A minibinder against an ECF sigma-70 factor from Desulfonatronum

The target is an RNA polymerase sigma-70 factor of the ECF subfamily from Desulfonatronum, or possibly one domain of it. The site is mostly helical, with aromatic and aliphatic side chains lying among charged ones.

Target sequence: MEDKVAKALVREVLQGQTPCFAELVKGFESPVYNLALRMTGSPADAADLSQETFVRAWLHLDKYDLERKFFTWLYTLSLNLIRNHLAKTGRAVLSGQPHPDRELVEEARNANPAQSLAAKQDGLKVQDMLQRLPLEQREALLLRFFQDVSFKDMAVILGVTTSAAKMRVRRGLETMRRMGDE

Starting binder, 74 residues: SDIIYLFRFLGVKGAVLFLYLLHLAENGASKEEIRKAYDEAMKAIKEAEKKKGVKLSKYYQKILKEIEEKYLKQ

At the outset, binder helix 1 sets Ile3 against target Phe145 and Phe146, and Phe7 against target Val126, Met129 and Met176. Binder helix 2 runs from target Met129, past Arg177 and Leu173, to Lys166, and its Glu26 forms a salt bridge with target Arg144.

All structures and outcomes here are computed predictions, not experimental measurements. Each variant is made from, and compared with, the best design so far, called the reference.

Variant 1. With p.Val12Ala, the binder is predicted to bind the target more tightly. Binder Val12, in helix 2, rests on target Met129; alanine keeps that contact and also meets target Lys125. The smaller side chain may allow a closer approach, and alanine generally suits a helix better than valine does. This becomes the reference.

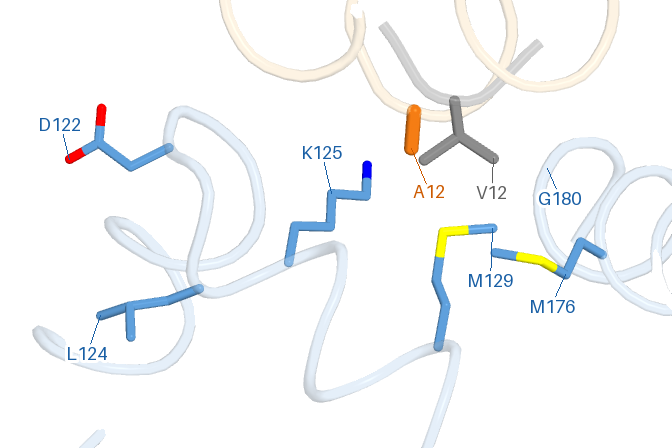
Binder p.Val12Ala, with the old side chain in gray, the new one in orange, and target Asp122, Leu124, Lys125, Met129, Met176 and Gly180 in blue. In every panel, a dashed line is a polar contact in that particular model; the discussion ignores those that don't recur across predictions.

Variant 2. Combining p.Ile3Val and p.Asn27Ala favors binding in the model. In binder helix 1, valine covers target Phe145 and Phe146 as isoleucine does. In helix 2, Ala27 stays against target Lys166, with a backbone hydrogen bond replacing the one from asparagine. Elsewhere, binder Phe7, Arg8 and Tyr20 pick up contacts with target Met129, Asp122 and Arg170, respectively. The binder may be seating better overall, though neither substitution can be credited alone. Both are carried forward.

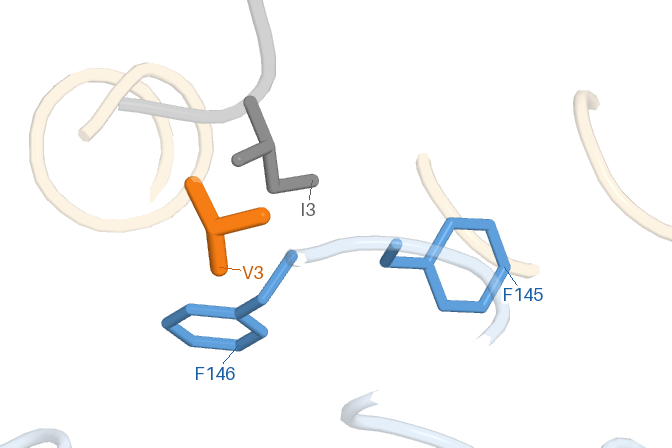
Binder p.Ile3Val beside target Phe145 and Phe146.

Variant 3. Against this target, p.His23Tyr makes for a better predicted binder. Binder His23, in helix 2, lies among target Phe151, Lys166, Val169, Arg170 and Leu173. Tyrosine retains these neighbors and adds a hydrogen bond to the backbone of target Lys166. Its larger ring plausibly fits better in a pocket lined by nonpolar groups, including the carbon chains of lysine and arginine. Tyr23 joins the reference.

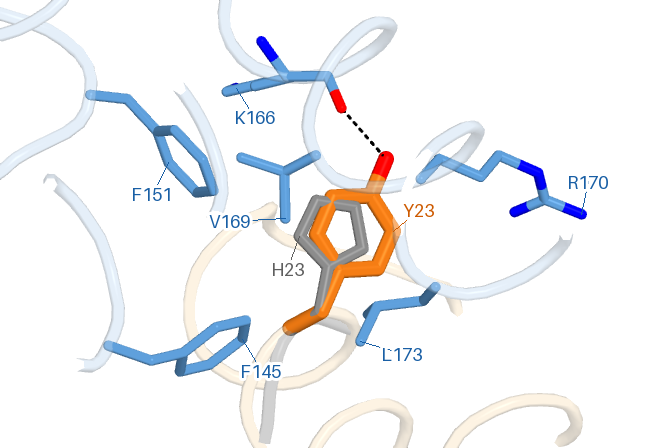
Binder p.His23Tyr among target Phe145, Phe151, Lys166, Val169, Arg170 and Leu173.

Variant 4. When p.Tyr23Gln is applied, binding is expected to weaken greatly. Binder Tyr23 supplies ring packing and the bond to target Lys166, whereas the glutamine variant cannot be placed reliably, so its contacts are unknown. A flexible polar chain is probably a poor stand-in for a ring. The reference keeps tyrosine.

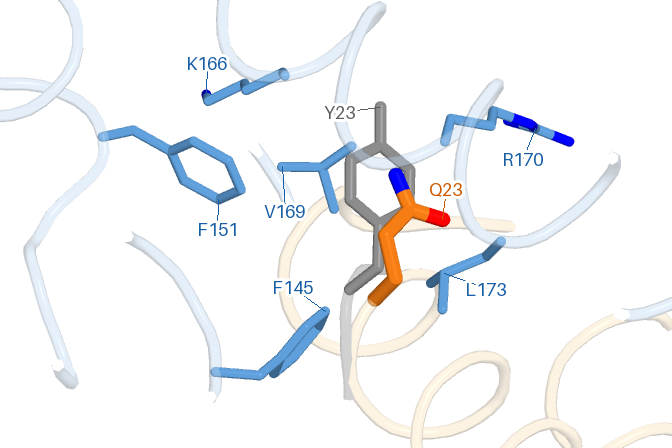
Binder p.Tyr23Gln with target Phe145, Phe151, Lys166, Val169, Arg170 and Leu173.

Variant 5. Where p.Ile4Phe is made, computed affinity is roughly preserved. Binder Ile4, in helix 1, only grazes target Arg38 and Gly123. Phenylalanine presses on both and reaches target Val126 and Phe146, but binder Ala27 loses its packing against target Lys166. Gain and loss may cancel, and Ile4 stays.

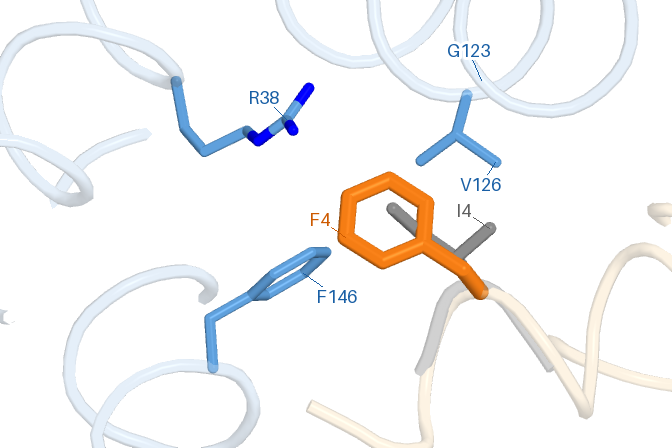
Binder p.Ile4Phe near target Arg38, Gly123, Val126 and Phe146.

Variant 6. The substitution here is p.Leu19Trp, and predicted binding worsens sharply. Binder Leu19, in helix 2, sits against target Phe145 and Leu173. Tryptophan extends to target Phe146 and Met176 as well, yet binder Val3, Tyr20 and Ala27 lose their packing against target Phe145, Leu173 and Lys166, respectively. The bulky indole seems to prop the interface open, and it is not adopted.

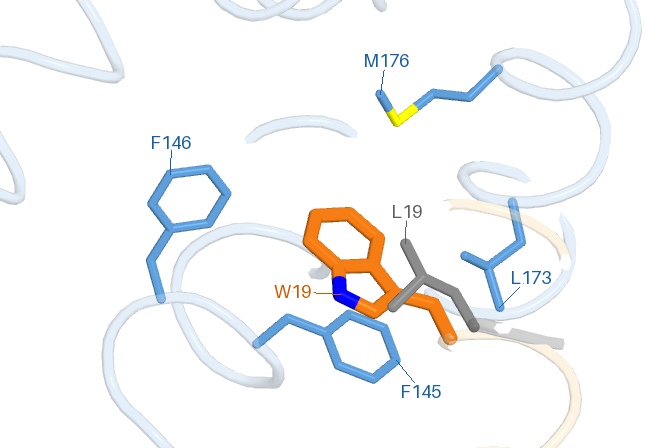
Binder p.Leu19Trp with target Phe145, Phe146, Leu173 and Met176.

Variant 7. With p.Leu19Pro, the modelled binder holds the target far less tightly. No dependable arrangement of the complex emerges to compare with leucine's contacts at target Phe145 and Leu173. Proline lacks a backbone amide hydrogen and, this far into helix 2, probably distorts it. The reference is unchanged.

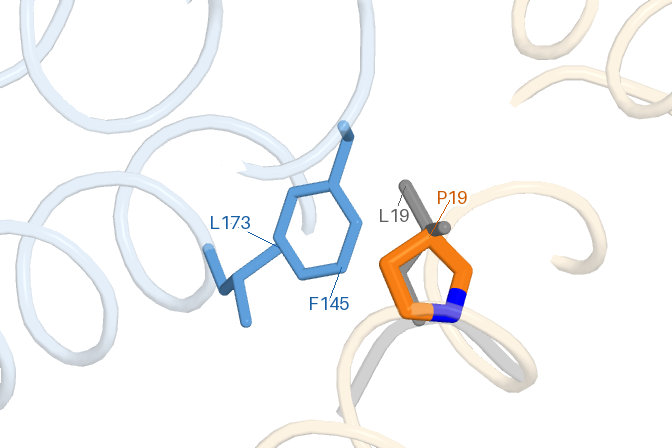
Binder p.Leu19Pro beside target Phe145 and Leu173.

Variant 8. Placing p.Leu19Glu in the binding region strongly disfavors predicted binding. The binder's position is again too uncertain to assign contacts. Taking leucine's place would put a carboxylate against nonpolar target Phe145 and Leu173, where shedding its water is likely to be costly. Leucine remains.

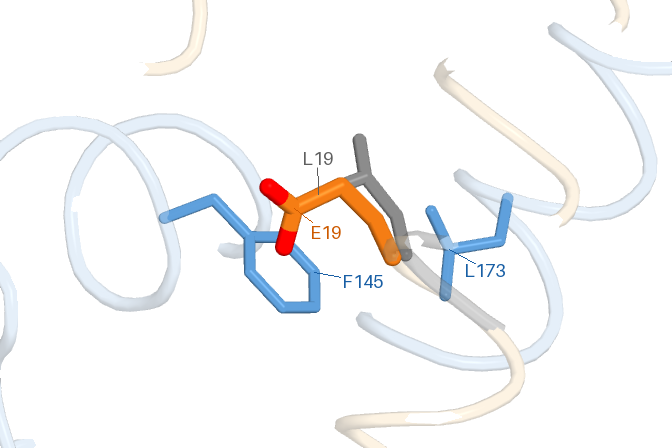
Binder p.Leu19Glu near target Phe145 and Leu173.

Variant 9. Together, p.Leu22Asn and p.Tyr23Phe make for a worse predicted binder. In binder helix 2, Leu22 brushes target Phe145, and asparagine makes similarly faint contact with target Arg144 and Phe145. Binder Phe23 keeps tyrosine's packing but lacks its hydrogen bond to target Lys166. That loss or asparagine's low helix propensity could be responsible; this pairing cannot separate them. Neither is kept.

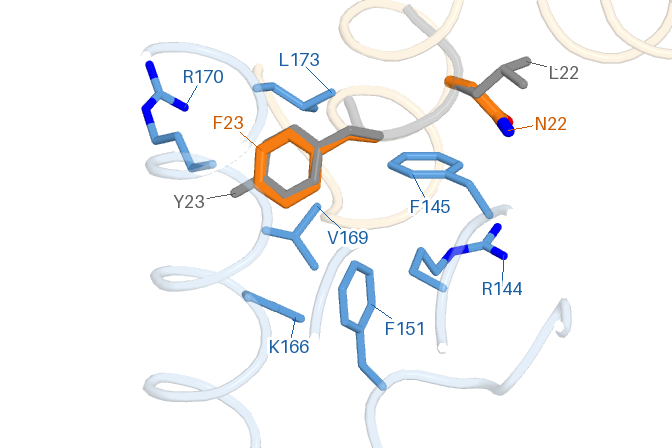
Binder p.Leu22Asn and p.Tyr23Phe with target Arg144, Phe145, Phe151, Lys166, Val169, Arg170 and Leu173.

Variant 10. When p.Leu19Ala is applied, the hold on the target is expected to weaken markedly. Alanine still touches target Phe145 but, unlike leucine, falls short of target Leu173, presumably leaving a gap in the nonpolar interface. The reference retains Leu19.

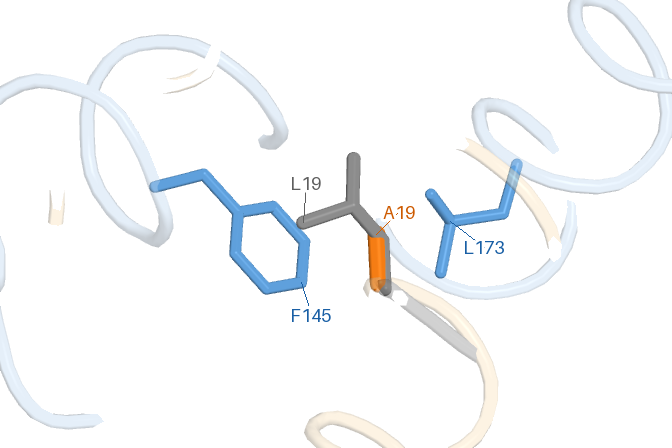
Binder p.Leu19Ala with target Phe145 and Leu173.

Variant 11. Where p.Leu19Ile is made, computed affinity drops steeply. Both isomers lie against target Phe145 and Leu173, so the contacts do not explain the result. Isoleucine's branching next to the backbone may fit the space less well. It is set aside.

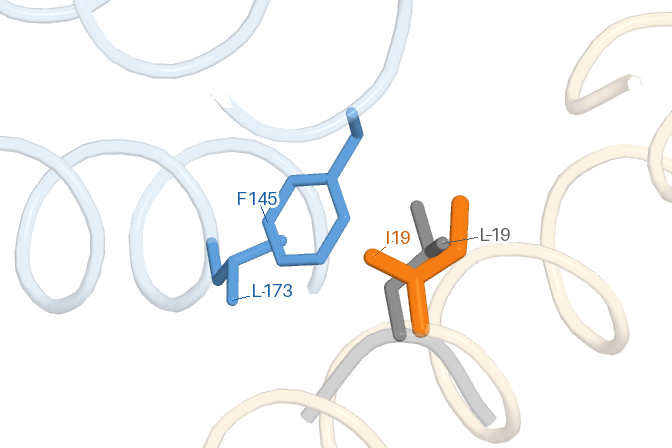
Binder p.Leu19Ile beside target Phe145 and Leu173.

Variant 12. The substitution here is p.Ala27Ser, and predicted binding holds about level. Binder Ala27 has both packing and a backbone hydrogen bond with target Lys166, while serine only skims target Phe151 and Lys166. This suggests that those alanine contacts contribute little. With no clear gain, the reference stands.

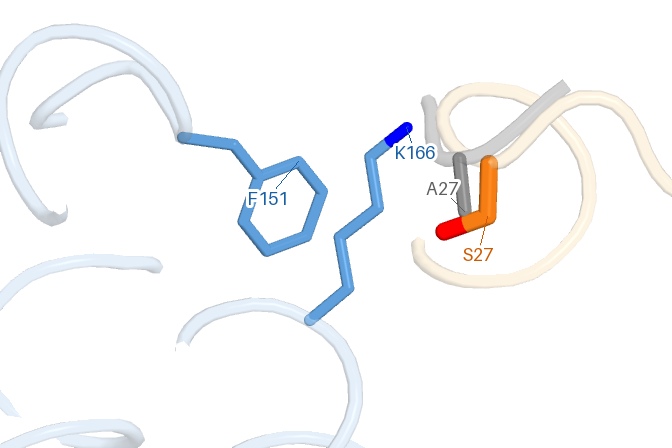
Binder p.Ala27Ser near target Phe151 and Lys166.

Variant 13. With p.Leu19Phe, the binder is predicted to bind much less tightly. The ring meets target Phe145 but gives up leucine's contact with target Leu173. Given the tryptophan and isoleucine results, hydrophobicity seems insufficient here without a matching shape. Leu19 stays in the reference.

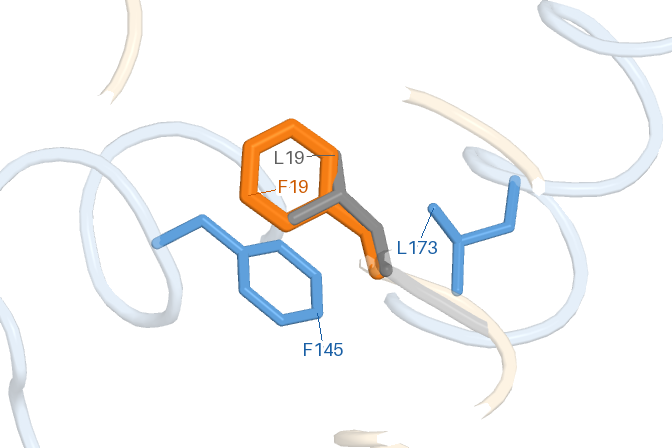
Binder p.Leu19Phe with target Phe145 and Leu173.

Variant 14. Combining p.Tyr23Phe and p.Ala27Leu has an essentially neutral influence on modelled binding. Both binder positions keep their packing partners and lose their hydrogen bonds to target Lys166. Unless leucine compensates for a loss, the ring at binder position 23 matters more than its hydroxyl. This points toward p.Leu22Asn as the liability in variant 9, without proving it. Neither substitution is carried forward.

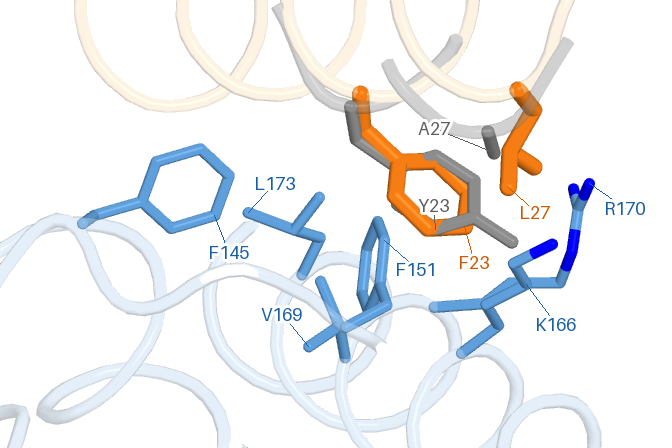
Binder p.Tyr23Phe and p.Ala27Leu with target Phe145, Phe151, Lys166, Val169, Arg170 and Leu173.

Variant 15. Against the target, p.Ala12Pro makes for a better predicted binder. Proline rests on target Met129 as alanine does, and binder Ser1 gains a hydrogen bond to the backbone of target Phe145. The unchanged local contact offers no explanation. Position 12 lies near the start of helix 2, however, where proline is often tolerated and may steady the backbone. This becomes the reference.

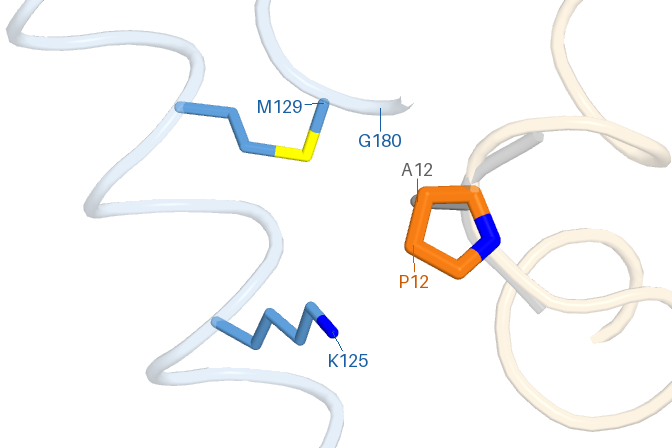
Binder p.Ala12Pro near target Lys125, Met129 and Gly180.

The best design overall is variant 15, which differs from the start by p.Ile3Val, p.Val12Pro, p.His23Tyr and p.Asn27Ala. It is predicted to bind far better than the starting binder, and its interface is modelled with confidence.

Final binder: SDVIYLFRFLGPKGAVLFLYLLYLAEAGASKEEIRKAYDEAMKAIKEAEKKKGVKLSKYYQKILKEIEEKYLKQ

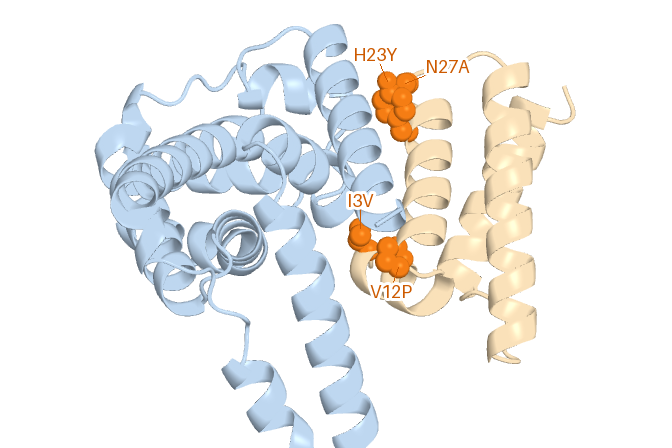
The whole final complex, with the target in pale blue, the binder in pale orange, and side chains that differ from the start as orange spheres.

The predictions favor an interface anchored by binder positions 19 and 23. Position 19 calls for leucine against target Phe145 and Leu173, since alanine, isoleucine, phenylalanine, tryptophan, glutamate and proline all fare far worse. Position 23 calls for an aromatic ring in the pocket around target Phe151 and Val169: tyrosine improves on histidine, phenylalanine may serve, and glutamine is best avoided. At binder position 12, beside target Met129, proline leads alanine, which leads valine.

Around these, the favored binder keeps nonpolar Val3, Phe7 and Val16 on the target, with salt bridges from Arg8 to target Asp122 and from Glu26 to target Arg144, though none of these is tested alone. Binder positions 4 and 27 appear more forgiving, while asparagine at 22 remains suspect. Extra bulk brings no predicted gain where it costs contacts elsewhere along the helices.